The binder covers a surface made mostly of loops, including a tryptophan and a nearby proline, on a fimbrial-type adhesion domain-containing protein from Photobacterium. All structures and binding changes here are computational predictions rather than observations.

Target: MTLVNEIKKTSINITGNVIDNSCEVVPNNIDVNLFNNPLKQLSYKGAVTANVLFSINLIHCGDSVKAIKVVYKGEEDNIDKNLLAINKVPGSTEGVAIQLLNSNKIQKPINQLMNNTQWIPLHPGSNVINYYARLKATTNKVIYGHVRSQAIFNIEYL

Starting binder, a nanobody: QVQLQESGGGLVQAGGSLRLSCAVSGITVSTNDLYWYRQAPGKQRELVAIIFNSGYTVYADSAKGRFTISRDNTKNTVYLQMDNLKPEDTAVYYCNAFKGPDEYWGQGTQVTVSS

Structure prediction before any mutation:
Amino acid sequence: MTLVNEIKKTSINITGNVIDNSCEVVPNNIDVNLFNNPLKQLSYKGAVTANVLFSINLIHCGDSVKAIKVVYKGEEDNIDKNLLAINKVPGSTEGVAIQLLNSNKIQKPINQLMNNTQWIPLHPGSNVINYYARLKATTNKVIYGHVRSQAIFNIEYL
Amino acid sequence: QVQLQESGGGLVQAGGSLRLSCAVSGITVSTNDLYWYRQAPGKQRELVAIIFNSGYTVYADSAKGRFTISRDNTKNTVYLQMDNLKPEDTAVYYCNAFKGPDEYWGQGTQVTVSS
Repeated sequence: MTLVNEIKKTSINITGNVIDNSCEVVPNNIDVNLFNNPLKQLSYKGAVTANVLFSINLIHCGDSVKAIKVVYKGEEDNIDKNLLAINKVPGSTEGVAIQLLNSNKIQKPINQLMNNTQWIPLHPGSNVINYYARLKATTNKVIYGHVRSQAIFNIEYL
Repeated sequence: QVQLQESGGGLVQAGGSLRLSCAVSGITVSTNDLYWYRQAPGKQRELVAIIFNSGYTVYADSAKGRFTISRDNTKNTVYLQMDNLKPEDTAVYYCNAFKGPDEYWGQGTQVTVSS
């Protein structure tokens, strides 16, 4: 039994919803482990944990491929609607949500409209699109527990 | 604040050329991605060209080979050179950019291509 004030069992399952096969998306099911985080790291509203890299891999992109847009869909946090909500089950942490970041570490809002989304360049062959996830305190008093959540990414090809 | 101001539109005969300009303030064209879109009457706004901050350029199929996006870092301006214009290129052309998560649009400039 661990009695340390930590957020534990932190993971996000991210699945891909791809309709156009200009490239192959691999993997289309990503598990992101946010690790254990001491509660003191989230001691005030807006406090964040370390960035955790995850990637969408596009392979076998043909010569005509140009660019894509990526959006993440999921349940919005009630306090900060840009953040991905965590599942509300017994033993879940409170006062925390998941912040997604693009490759430049700029916030990637959940449920962003495709029209409001920047294009990402693609080249023929293989492309890796990097993202980060982290926990973000939505209140000044985070209650320790575990974190589970899920999101779907959607891709629009140019 | 970010401001985008298009100019250079007008009436031109098919086969002619126009050069659109987008004067940019509030962000630097050499370190940001810049876009040209267009919207014809009754149609959805569509991408025409991108210049990424790296200098890499991408064109929609309808523009490839005829249009060239470029930038002048000293004037903080983005251009769209349009050659061999066709009546189907008739549209309002918009400059577009982001500053962080926020998206900005110019007011547009009308391009009309007569047959």

Numbering is sequential along each chain, without an antibody scheme. Initially, binder Y35, L47, I50 and F52 surround target W119, while binder Y37 hydrogen-bonds to it. Binder V58, Y59 and D61 engage target K66. Each mutant is made from, and compared with, the incumbent: the best design so far.

## F98T

Problem: Is the F98T mutant predicted to bind the target worse?

Solution: Yes, far worse. F98, in CDR3, lies against target N116, T117 and Q118. Threonine yields no reliable pose, probably because it cannot cover this stretch as the ring does.

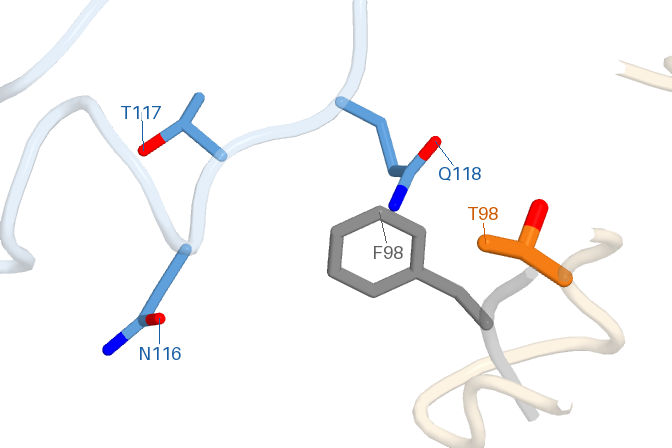
F98T beside target N116, T117 and Q118, with the old side chain gray, the new one orange and the target's residues blue. These views use one predicted model apiece and draw its polar contacts as dashes; the text counts only contacts that most of the models share.

## I50V

Problem: Determine whether I50V retains, exceeds or falls short of the incumbent's predicted binding.

Solution: It falls far short. I50, in CDR2, presses against target W119. Valine is just one carbon smaller, yet the binder's placement becomes uncertain, suggesting an exacting fit.

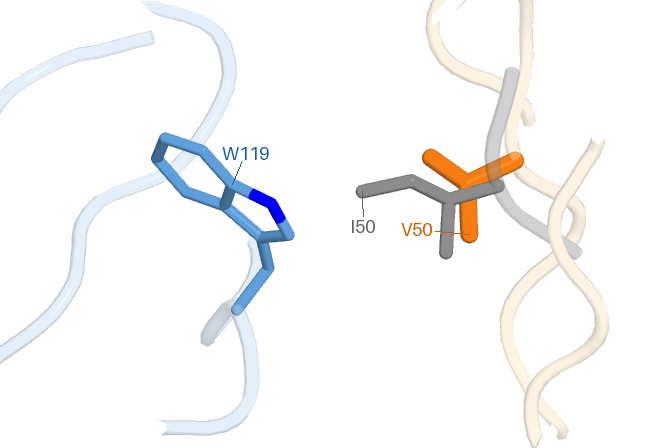
I50V beside target W119.

## I50D

Problem: Classify predicted binding after I50D as increased, decreased or unchanged.

Solution: Greatly decreased. No dependable complex emerges. Aspartate replaces a hydrocarbon touching target W119 with a charge that is presumably costly to bury.

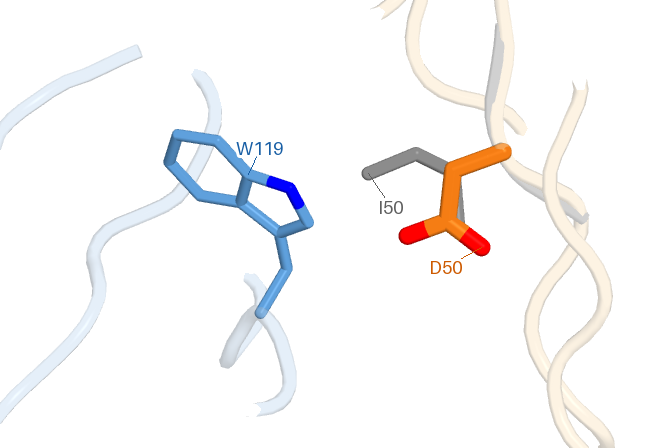
I50D, overlaid on the incumbent's pose, beside target W119.

## F98L

Problem: Does F98L improve the predicted affinity?

Solution: No, it drops sharply. Leucine stays hydrophobic, but the binder cannot be placed confidently. Target N116 to Q118 apparently suits a flat ring better than a branched chain.

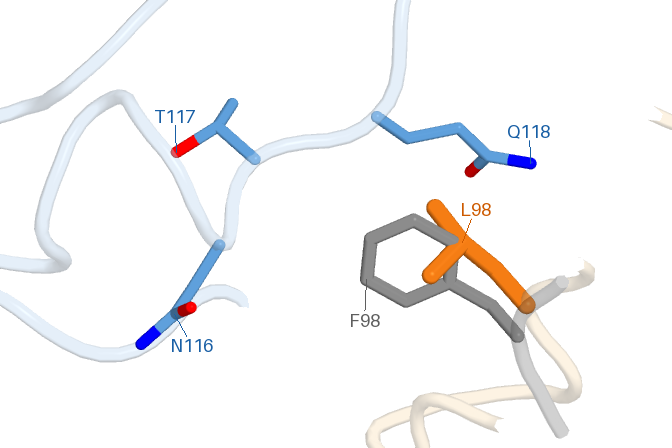
F98L beside target N116, T117 and Q118.

## Y56K and P101Y

Problem: After Y56K and P101Y, is the binder expected to bind more or less tightly?

Solution: More tightly, and this mutant becomes the incumbent. In CDR2, K56 keeps tyrosine's contact with target P121, gives up target H123 and hydrogen-bonds to the target's L122 backbone.

In CDR3, P101 only grazes target I106, whereas Y101 hydrogen-bonds to target N82 and Q107 and rests against Q107 and P109. Binder E103 also gains a hydrogen bond to target N116. Neither mutation can be credited alone.

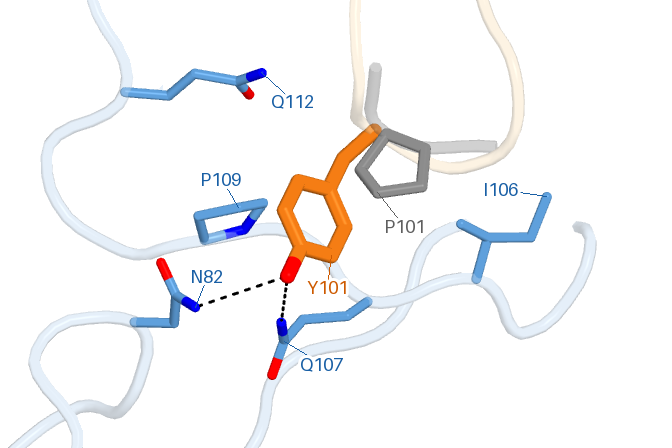
P101Y among target N82, I106, Q107, P109 and Q112.

## K56I and Y101P

Problem: Is the mutant with K56I and Y101P predicted to bind worse?

Solution: Yes, much worse. Without the lysine reaching target L122 and the tyrosine reaching target N82 and Q107, no convincing pose forms. Only I56 distinguishes this mutant from the starting binder, hinting that isoleucine fits poorly there.

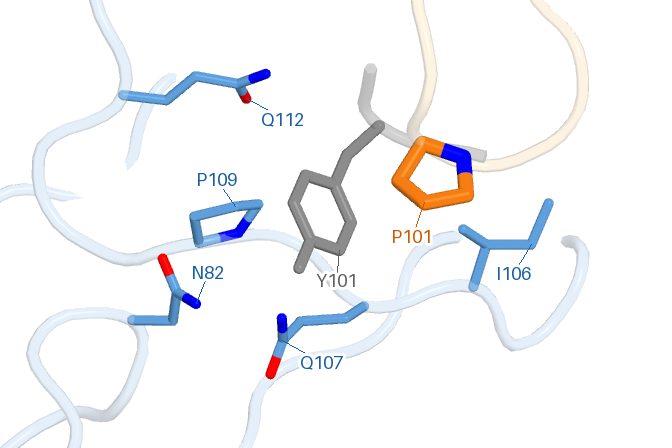
Y101P near target N82, Q107 and P109.

## F52Q and K56T

Problem: Determine whether F52Q with K56T retains, exceeds or falls short of the incumbent's modelled binding.

Solution: It falls far short. The mutations remove a ring spanning target W119, I120 and P121 and the lysine bonded to target L122. The pose is unresolved, and either loss could be responsible.

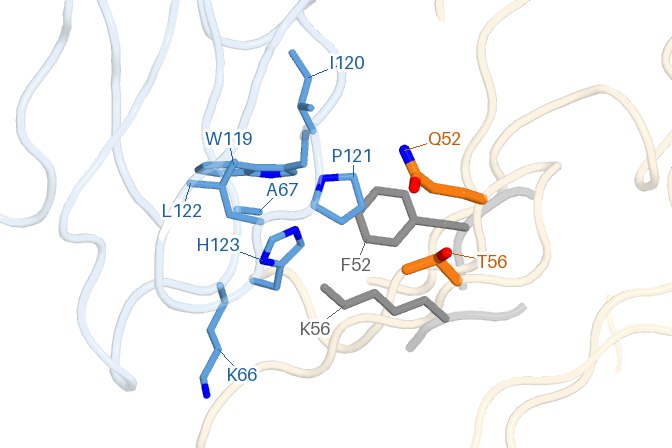
F52Q and K56T near target W119 to H123.

## Y35L

Problem: Classify computed binding after Y35L as increased, decreased or unchanged.

Solution: Greatly decreased. Y35, in CDR1, sits against target W119, which leucine scarcely reaches, so the ring's size probably matters. Binder E103 also loses its hydrogen bond to target N116.

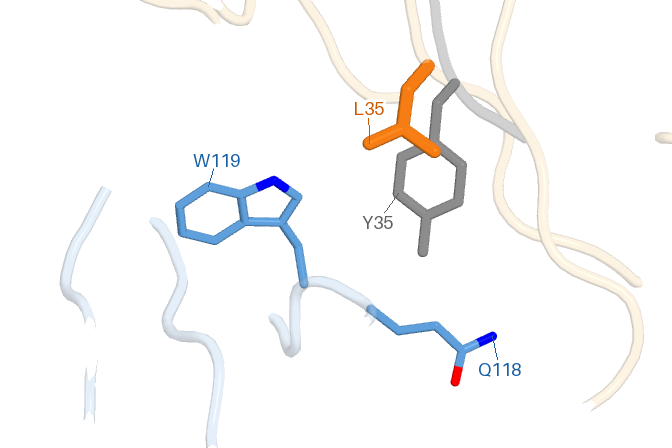
Y35L beside target Q118 and W119.

## D102L

Problem: Does D102L improve the predicted affinity?

Solution: Yes, and the mutant becomes the incumbent. Neither residue at this CDR3 position touches the target consistently, and binder Y101 even loses its hydrogen bond to target Q107. The contacts do not explain the gain.

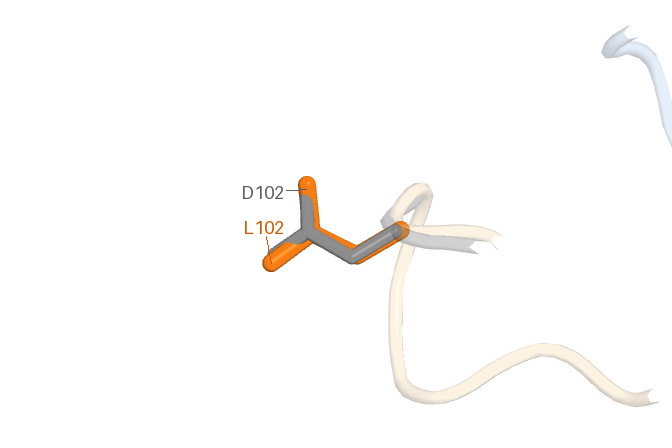
D102L, with no target residue near enough to draw.

## Y101E

Problem: After Y101E, is the binder expected to bind more or less tightly?

Solution: Much less tightly. Glutamate keeps contact with target P109 and hydrogen-bonds to target Q112, but loses tyrosine's contacts with target N82 and Q107. Binder L47 also leaves target W119. The new bond seemingly cannot make up for these losses.

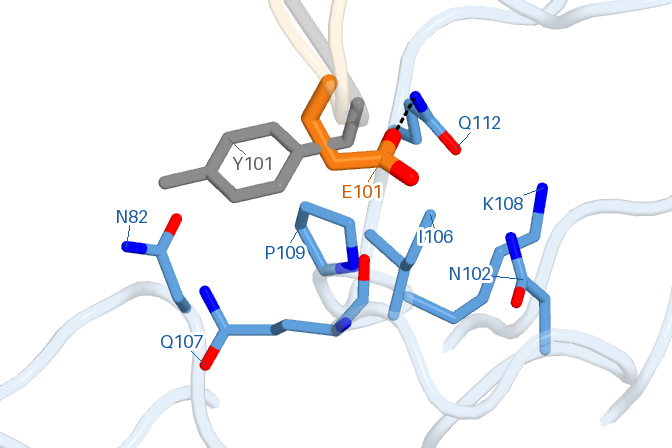
Y101E near target N82, Q107, P109 and Q112.

## F52L

Problem: Is the F52L mutant predicted to bind worse?

Solution: Yes, far worse. With leucine replacing the ring across target W119, I120 and P121, no trustworthy pose remains. Hydrophobicity alone seems insufficient here; aromatic faces often pair well with tryptophan and proline.

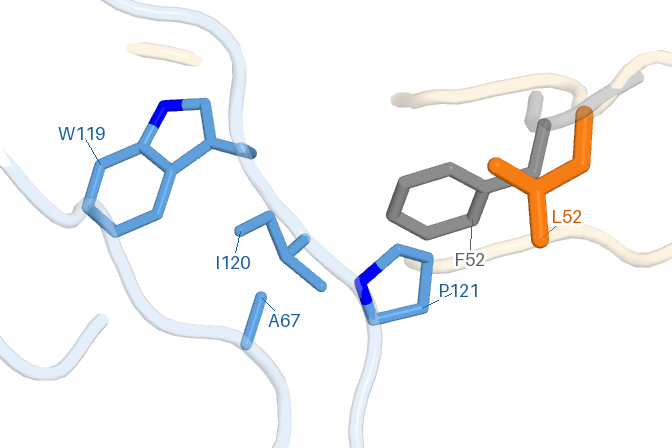
F52L beside target A67, W119, I120 and P121.

## Y101D

Problem: Determine whether Y101D retains, exceeds or falls short of the incumbent's predicted binding.

Solution: It falls far short. Aspartate loses the hydrogen bond to target N82 and only brushes target I106, Q107 and P109. It is probably too short and polar to replace tyrosine's packing.

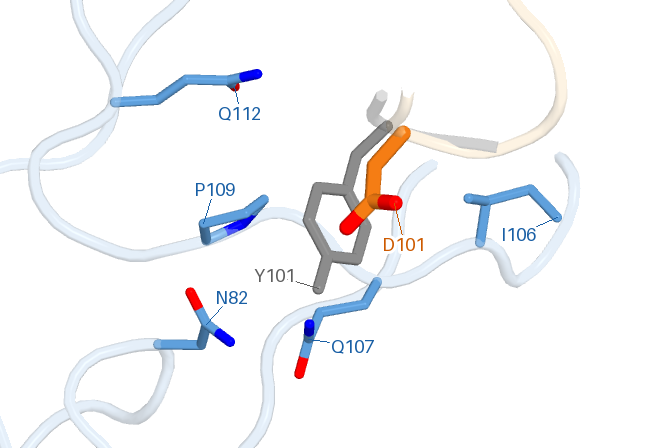
Y101D near target N82, I106, Q107 and P109.

## Y101I

Problem: Classify modelled binding after Y101I as increased, decreased or unchanged.

Solution: Decreased, though less than with either acidic residue. Isoleucine still rests against target Q107 and P109 but cannot hydrogen-bond to target N82. This suggests that both tyrosine's nonpolar bulk and its hydroxyl contribute.

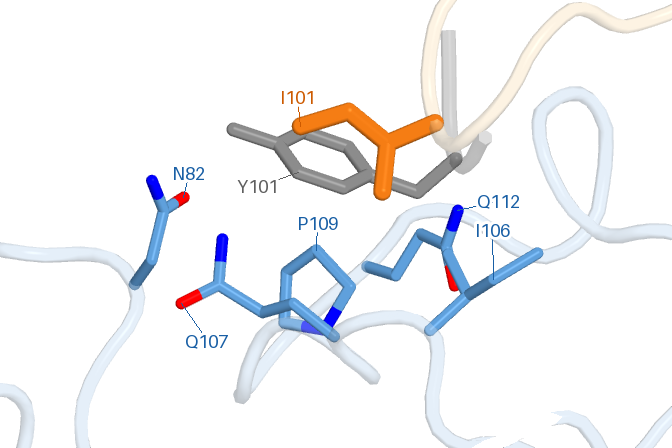
Y101I near target N82, Q107 and P109.

## Y59F

Problem: Does Y59F improve the predicted affinity?

Solution: No, it holds about steady, and the incumbent stays. This CDR2 residue hydrogen-bonds to target K66 through its backbone, as phenylalanine also does, so the hydroxyl appears dispensable.

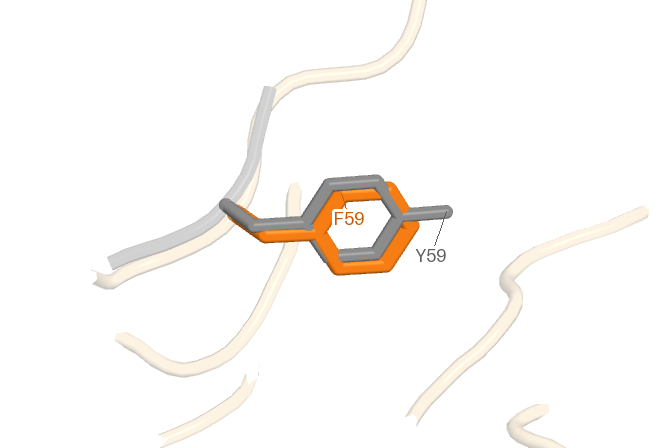
Y59F, with no target residue near enough to draw.

## F52V and Y101F

Problem: After F52V and Y101F, is the binder expected to bind more or less tightly?

Solution: Much less tightly. V52 keeps target P121 but loses W119 and I120. F101 keeps its packing but loses the bond to target N82. Binder V58 gains contact with target P121, while binder K56 and Y59 lose their hydrogen bonds, suggesting that CDR2 shifts. The mutations' effects cannot be separated.

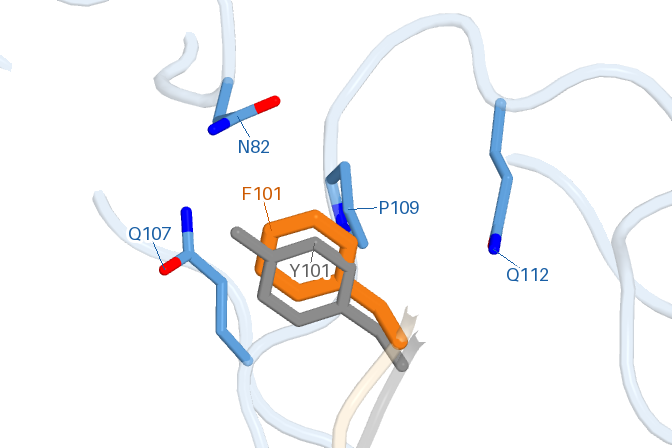
Y101F beside target N82, Q107, P109 and Q112.

## I50L and F52Y

Problem: Is the mutant with I50L and F52Y predicted to bind worse?

Solution: Yes, far worse. Both original residues touch target W119, and moving a branch while adding a hydroxyl leaves the pose uncertain. Either change might disturb a close fit.

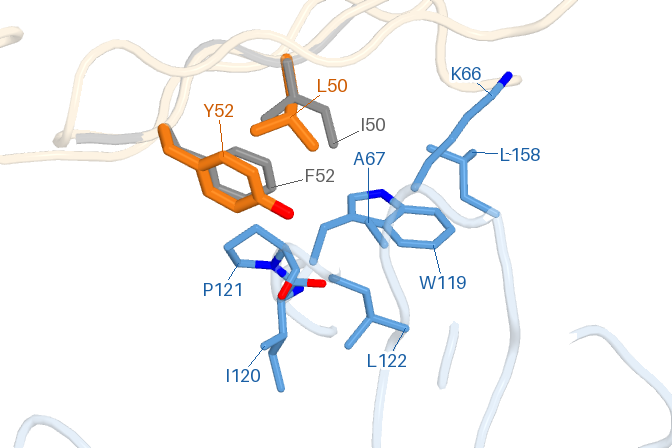
I50L and F52Y, overlaid on the incumbent's pose, near target W119, I120 and P121.

## I50V and F98V

Problem: Determine whether I50V with F98V retains, exceeds or falls short of the incumbent's computed binding.

Solution: It falls far short. Side chains facing target W119 and N116 to Q118 both shrink, and no reliable complex results. I50V alone harms the starting binder, so the share due to F98V is unknown.

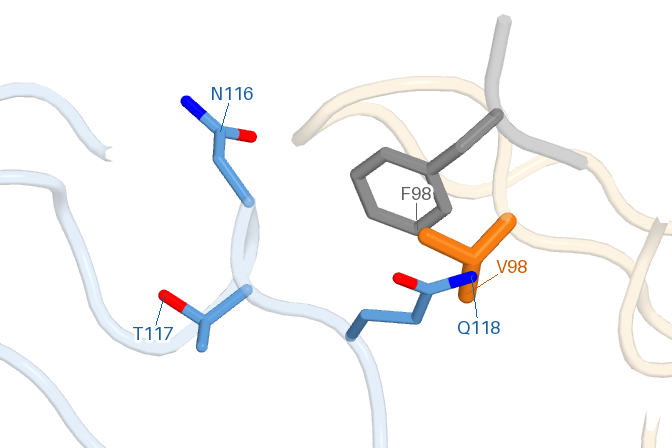
F98V beside target N116, T117 and Q118.

## E103Q

Problem: Classify predicted binding after E103Q as increased, decreased or unchanged.

Solution: Increased, making this the incumbent. Q103, in CDR3, keeps glutamate's hydrogen bond to target N116, adds packing there and bonds to the target's N115 backbone. Unlike a carboxylate, an amide can donate a hydrogen bond, which plausibly explains the gain.

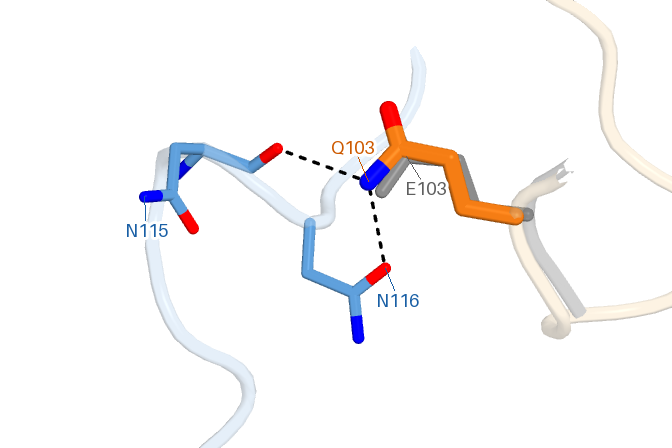
E103Q beside target N115 and N116.

## What the target wants

The best design carries Y56K, P101Y, D102L and E103Q. Its interface is confidently modelled, and it is predicted to bind far better than the starting binder.

Final binder: QVQLQESGGGLVQAGGSLRLSCAVSGITVSTNDLYWYRQAPGKQRELVAIIFNSGKTVYADSAKGRFTISRDNTKNTVYLQMDNLKPEDTAVYYCNAFKGYLQYWGQGTQVTVSS

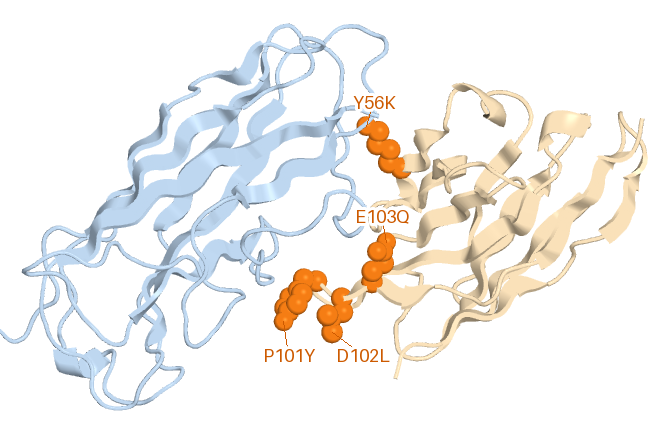
The final complex, with the target pale blue, the binder pale orange and the mutated side chains as orange spheres.

The predictions favor a close-fitting shell around target W119: aromatic rings at binder 35 and 52 and isoleucine at 50, with phenylalanine at 98 covering the adjoining loop. Binder Y37, L47 and the salt bridge from D61 to target K66 persist but are untested. So is binder K64, whose positive charge sits near that same target lysine.

Around this core, the predictions favor binder side chains that both pack and donate hydrogen bonds: tyrosine at 101, glutamine at 103 and, less certainly, lysine at 56. Leucine at 102 helps for no evident reason, and 59 tolerates phenylalanine. They disfavor shrinking or charging position 50, losing the rings at 35, 52, 98 or 101, and especially an acidic replacement at 101.